Student: The target is the PH domain of opy1 from Schizosaccharomyces pombe: RVLKSGWLIKKGHATSTKKQLWAVLRRDQLSFYKDEKEYKTKFIFPTQDISAVAYYKEKSPKTFFLYLNEKIIRLIATSNEDAEEWVHVLRSTTG

The starting nanobody, numbered sequentially, is: DVQLQASGGGSVQAGGSLRLSCVASQNISDETLSGWYRQVPGSQRERVALIFNGIANYAGSVEGRFTISRDNAKNSIYLQMNNLKPEDSAVYYCRADLGRGYWGQGTQVTVSS

Here is the predicted structure of the unmutated complex.
Amino acid sequence: RVLKSGWLIKKGHATSTKKQLWAVLRRDQLSFYKDEKEYKTKFIFPTQDISAVAYYKEKSPKTFFLYLNEKIIRLIATSNEDAEEWVHVLRSTTG
Amino acid sequence: DVQLQASGGGSVQAGGSLRLSCVASQNISDETLSGWYRQVPGSQRERVALIFNGIANYAGSVEGRFTISRDNAKNSIYLQMNNLKPEDSAVYYCRADLGRGYWGQGTQVTVSS
């Protein structure tokens, strides 16, 4: 069951590269696909591996971070509202 | 197509209360991300409250005064607004994720001193 889906930009922490990906959150995993068809998976993270979800500073309110055990994923939502909604759903799912 | 119909706004004196309602044209559940936002002309729309899986969050400026709730049987999302302040004056928009995000048309809340 899909809890939330939508476009997110994944930005490399050490690089200027950005990838726009179709994100799909289910209760047990967060998956990133090339597009809405969901047949080409780019990344999959079990929700249990997400230890924290944090907002970026007020100057970049569309940006949030996923804290995984060994890395930090920077994500940019399409709007401030979408970022707040992603953060709330992710925090409410990963506990 | 999904419609969200917001109502319950109005004019009230500071310290008063209002209850906003939002009716969805499709079924909602505990796993339907739902919320209320507000906007003052010339400003960005801001989060007031979100609810998902029975867990709510609130903007700091309204915490303790506003309560979001949902009645799935009535396809309705509510915002109980107590101890209203002039700073709460805005157009209030409901929000629901039903495959994609939808917005209500808004309802005006005006709080006078």

Tutor: Every structure and binding outcome here comes from prediction, not measurement.

Student: The binder's Leu50, in CDR2, rests against target Glu85 and His88. Which binds more strongly, Leu50→Tyr or the starting design?

Tutor: The starting design, by a large predicted margin. The mutant has no reliable pose; tyrosine may be too bulky against this helix.

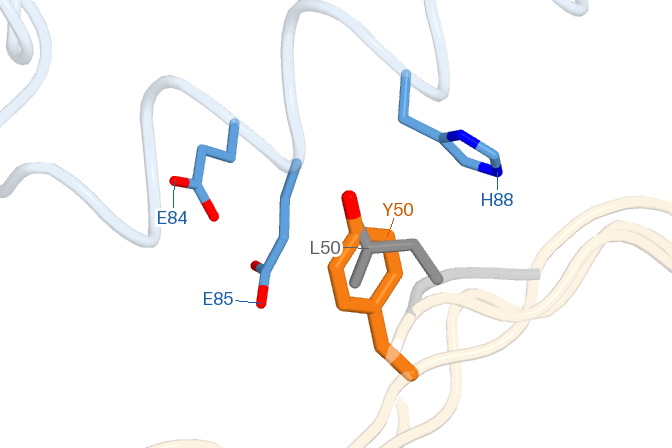
Leu50→Tyr near target Glu84, Glu85 and His88, with the old side chain gray, the new one orange and target residues blue. Each close-up shows one of several predicted models, with close polar atoms joined by dashes; a bond that most other predictions lack is treated as absent in the text.

Student: Asn53, also in CDR2, has no lasting target contact. Does binding get worse or better with Asn53→Asp?

Tutor: Worse, the prediction says. The pose becomes uncertain, and the contacts don't explain why.

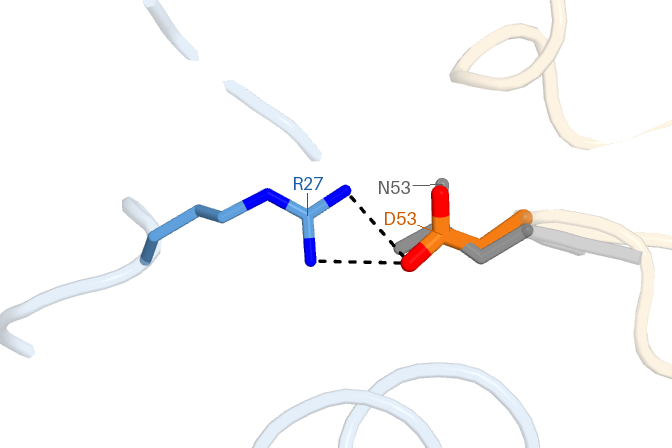
Asn53→Asp near target Arg27.

Student: Glu31 in CDR1 forms salt bridges with target Arg1 and Arg27 and touches Leu3. In CDR2, Phe52 covers target Leu3, Val89 and Ser92, while Ile55 meets Ser92 and His88, with a backbone hydrogen bond to the latter. What's the verdict on Glu31→Met, Phe52→Val and Ile55→Ala together?

Tutor: Unfavorable: much weaker predicted binding, with no dependable pose. Shrinking two hydrophobic side chains may cost packing, but no single mutation can be blamed.

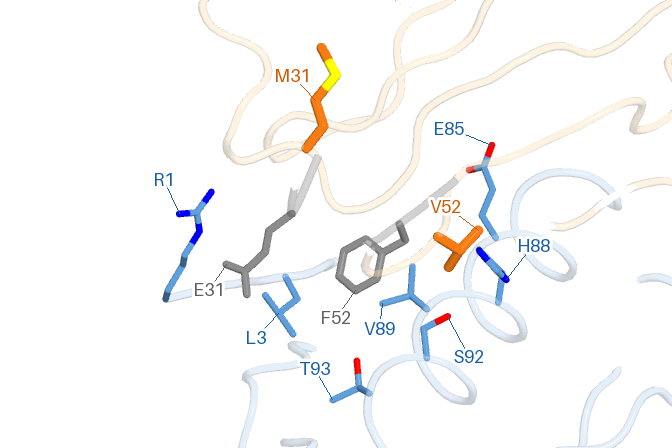
Phe52→Val and Glu31→Met overlaid on the earlier pose, near target Arg1, Leu3, Val89 and Ser92.

Student: Leu33 in CDR1 lies against target Glu85 and Val89. Does Leu33→Gln reduce affinity?

Tutor: Yes, predicted affinity falls sharply, and the binder cannot be placed reliably. A polar amide probably suits Val89's hydrocarbon surface poorly.

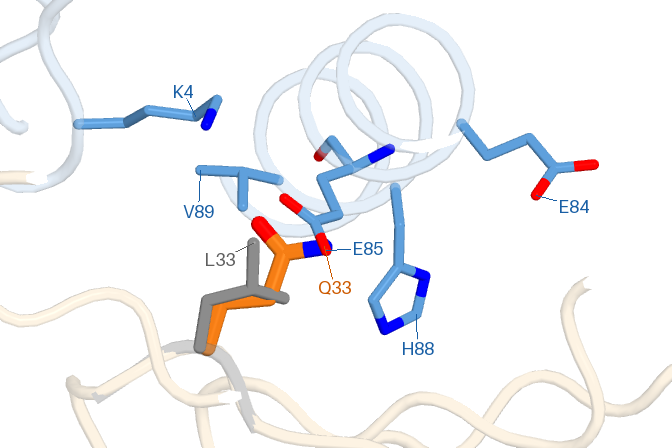
Leu33→Gln overlaid on the earlier pose, near target Glu85 and Val89.

Student: Back to Leu50, beside target Glu85 and His88. Would Leu50→Val be preferred over the running best?

Tutor: No, the running best is predicted to bind far better. The mutant finds no settled position. Valine may fall short of the helix, suggesting that shape matters as well as hydrophobicity.

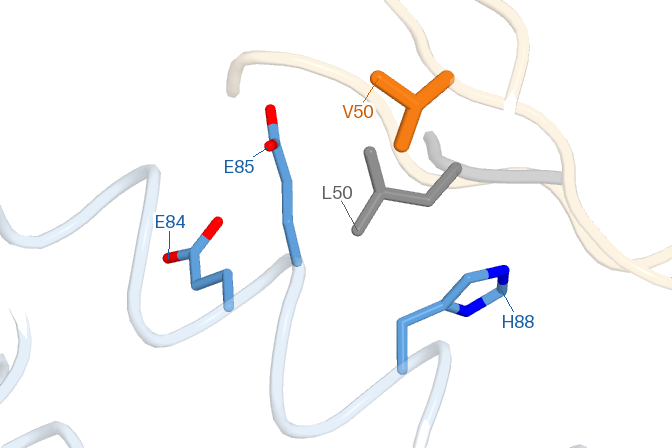
Leu50→Val near target Glu84, Glu85 and His88.

Student: Ser29 in CDR1 hydrogen-bonds to target Arg1, and Ala56 in CDR2 grazes target His88. Does combining Ser29→Gln, Leu50→His and Ala56→Ser lose or gain affinity?

Tutor: It loses a great deal in the prediction, and its pose is unresolved. Replacing Leu50 is a plausible cause, though the other mutations may contribute.

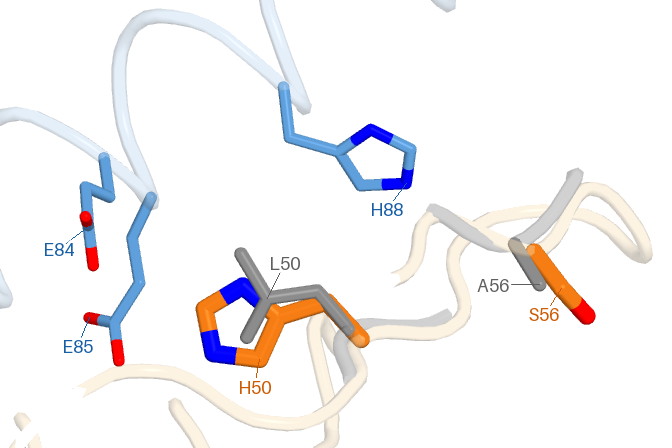
Leu50→His and Ala56→Ser overlaid on the earlier pose, near target Glu84, Glu85 and His88.

Student: Arg95 in CDR3 packs and forms a salt bridge with target Glu85. How does Arg95→Asn, with Glu31→Asp and Phe52→Leu, rank against the running best?

Tutor: The running best appears far stronger, and the mutant's contacts cannot be trusted. Asparagine cannot form that salt bridge, but the shorter acid and missing ring could also matter.

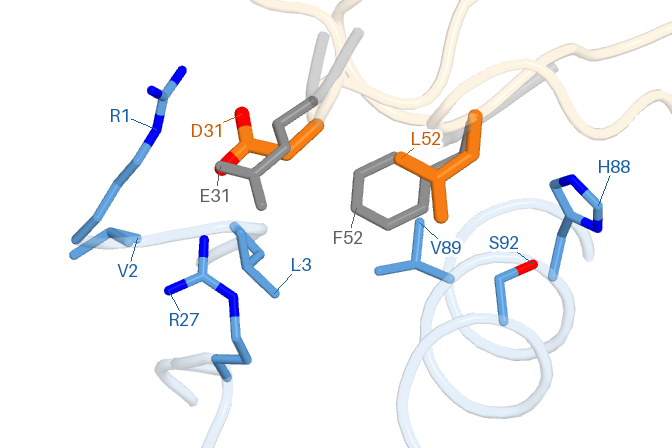
Phe52→Leu and Glu31→Asp overlaid on the earlier pose, near target Arg1, Leu3, Arg27 and Val89.

Student: Leu33, Leu50 and Ala56 all face the target helix carrying Glu85 and His88. Is binding worse or better with Leu33→Arg, Leu50→His and Ala56→His?

Tutor: Much worse, most likely, with no convincing complex predicted. Large polar groups may crowd the helix, although their individual effects cannot be separated.

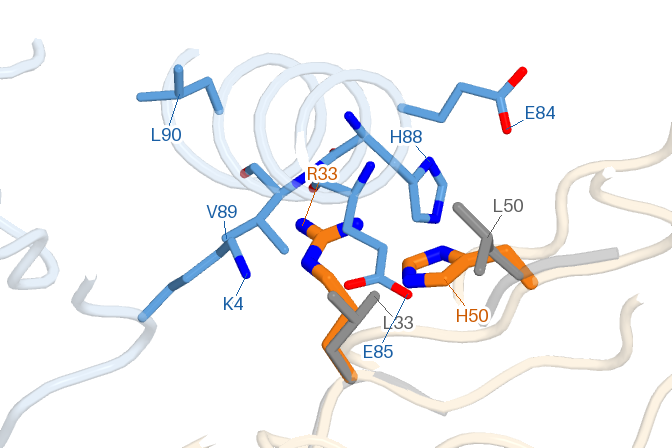
Leu33→Arg and Leu50→His overlaid on the earlier pose, near target Glu85, His88 and Val89.

Student: What's the verdict on Phe52→Gly alone, at the contact with target Leu3, Val89 and Ser92?

Tutor: Strongly unfavorable for predicted binding, and the pose is left in doubt. Glycine presumably leaves that largely hydrophobic patch uncovered and may loosen the loop.

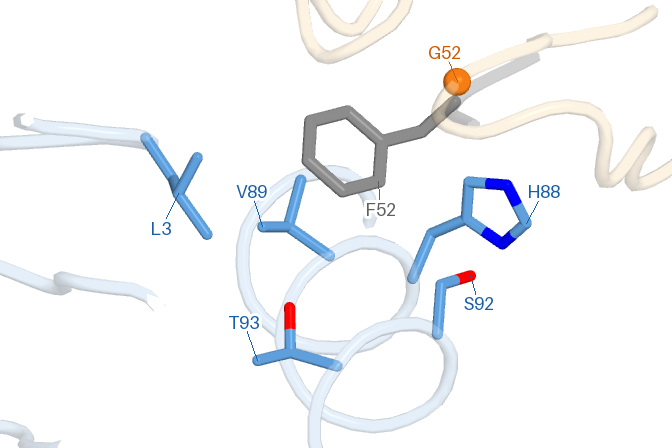
Phe52→Gly overlaid on the earlier pose, near target Leu3, Val89 and Ser92.

Student: Asp97 in CDR3 forms a salt bridge with target Lys4; Ser29 meets target Arg1, and Ile55 meets His88 and Ser92. Do Ser29→Thr, Ile55→Pro and Asp97→Ser reduce affinity?

Tutor: Yes, computed affinity decreases, without a clear pose. Serine removes the charge pairing and proline could disturb the backbone hydrogen bond, but neither effect is isolated.

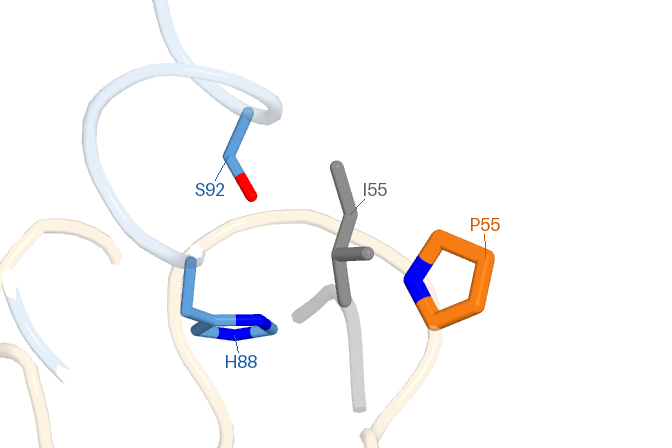
Ile55→Pro near target His88 and Ser92.

Student: Would Leu33→Tyr, at the contact with target Glu85 and Val89, be preferred over the running best?

Tutor: No, the running best is expected to bind much better. The mutant docks unreliably, perhaps because the ring needs more room than this site offers.

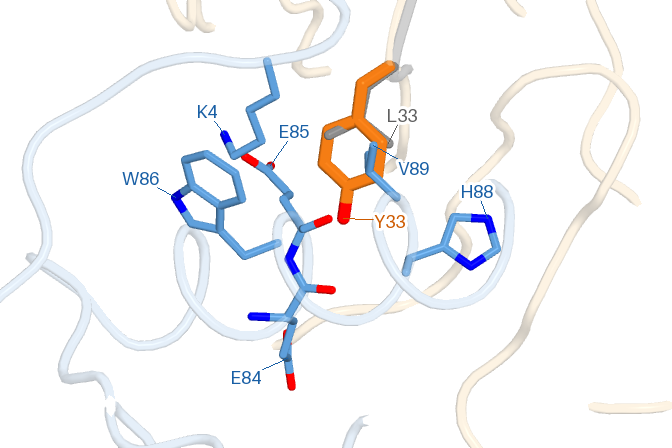
Leu33→Tyr overlaid on the earlier pose, near target Glu85, His88 and Val89.

Student: Ile51 in CDR2 only brushes target His88. Does Ile51→Asn, with Glu31→Ala and Phe52→Thr at the contacts around target Leu3, lose or gain affinity?

Tutor: It loses heavily in the model, and no firm pose emerges. Losing Phe52's ring could suffice, given the glycine mutant, though three residues change here.

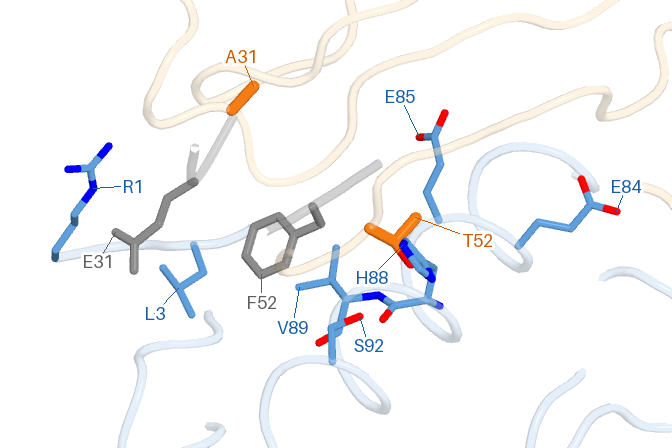
Phe52→Thr and Glu31→Ala overlaid on the earlier pose, near target Arg1, Leu3, Val89 and Ser92.

Student: Glu31 pairs with target Arg1 and Arg27 and touches Leu3. Which binds more strongly, Glu31→Leu or the running best?

Tutor: The mutant is predicted to be stronger and becomes the running best. Leu31 gives up both salt bridges but keeps the contact with Leu3. Exposed charge pairs often contribute little, so a hydrophobic partner for Leu3 may be worth more. The earlier mutants at this position all replaced Phe52 too, which obscures their meaning.

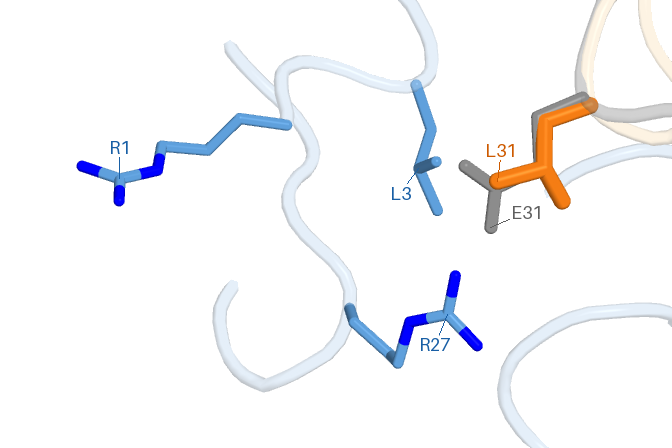
Glu31→Leu near target Arg1, Leu3 and Arg27.

Student: With Leu31 in place, is binding worse or better with Leu33→Val, against target Glu85 and Val89?

Tutor: Much better, most likely, so this is the new running best. Val33 keeps both contacts in the model, while binder Leu50 now also reaches target Glu84 and binder Arg95 reaches target Glu81. A compact hydrophobic residue may let the helix sit closer, which fits the poor results with the larger glutamine, tyrosine and arginine.

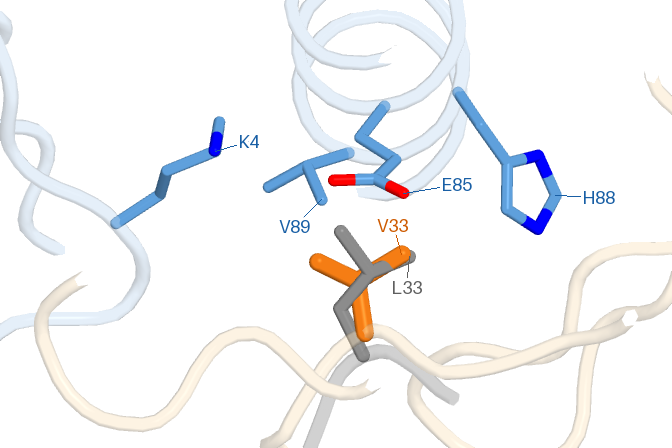
Leu33→Val near target Lys4, Glu85, His88 and Val89.

Student: What's the verdict on Asp97→Glu, at the salt bridge with target Lys4?

Tutor: Unfavorable: far weaker predicted binding, with the placement uncertain. The charge is unchanged, so the extra length probably matters, perhaps misaligning the pair or bringing it near target Asp82 and Glu85.

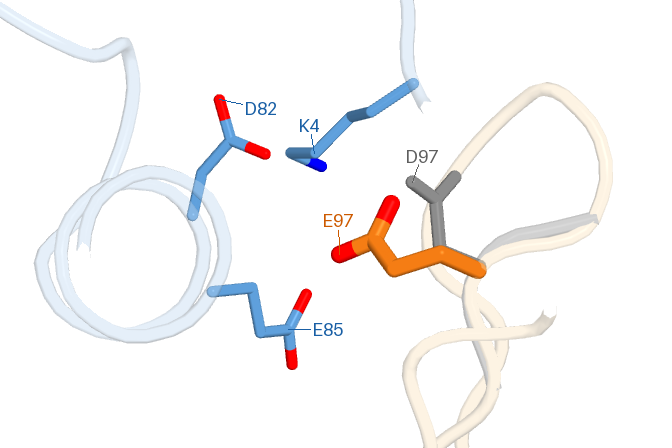
Asp97→Glu overlaid on the earlier pose, near target Lys4, Asp82 and Glu85.

Student: Thr32 in CDR1 and Asn53 lack stable target contacts, while Asn57 in CDR2 packs against and hydrogen-bonds to target His88. Do Thr32→Asn, Asn53→Asp and Asn57→Asp reduce affinity?

Tutor: No, predicted affinity increases, and all three are kept. Asp53 forms a salt bridge with target Arg27, Asp57 retains the His88 packing without the hydrogen bond, and Asn32 still has no regular partner. Asn53→Asp alone did worse when Glu31 was present, so perhaps Arg27 is now free to pair with it. That is an inference, and no single mutation gets the credit.

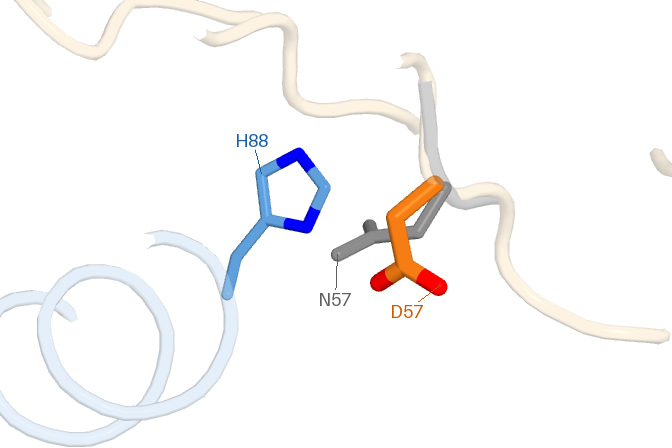
Asn57→Asp near target His88.

Student: Which design is best overall?

Tutor: That last one, predicted to bind far better than the start, with a confidently modelled interface. It carries Glu31→Leu, Thr32→Asn, Leu33→Val, Asn53→Asp and Asn57→Asp: DVQLQASGGGSVQAGGSLRLSCVASQNISDLNVSGWYRQVPGSQRERVALIFDGIADYAGSVEGRFTISRDNAKNSIYLQMNNLKPEDSAVYYCRADLGRGYWGQGTQVTVSS

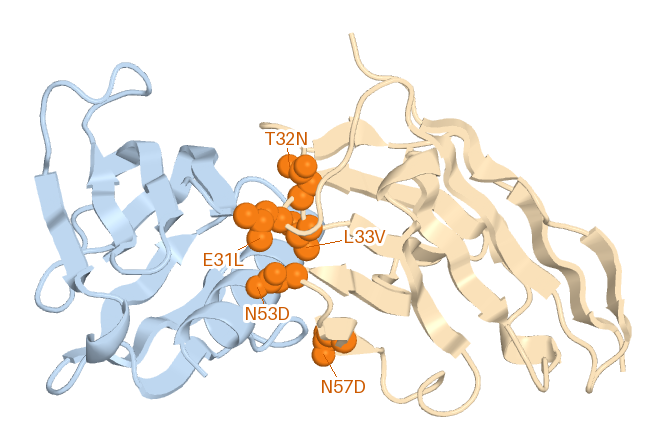
The final complex, with the target pale blue, the binder pale orange and side chains that differ from the start as orange spheres.

Student: So what does this target want from a binder?

Tutor: The predictions favor closely fitted hydrophobic side chains against the target helix from Glu81 to Ser92 and the nearby strand residue Leu3. On the binder, that means leucine at 31, compact valine at 33, leucine at 50 and phenylalanine at 52, with Ile55 against target His88 and Ser92.

Charged partners surround this core: binder Arg47 with target Glu84, Arg95 with Glu85, Asp97 with Lys4 and Asp53 with Arg27. The binder's framework Tyr37 and Trp103 also rest on target Glu81, though neither they nor Arg47 were varied.

The predictions argue against bulky or polar residues at 33, a larger or smaller substitute for Leu50, stripping away Phe52's ring, and lengthening Asp97, even with its charge preserved.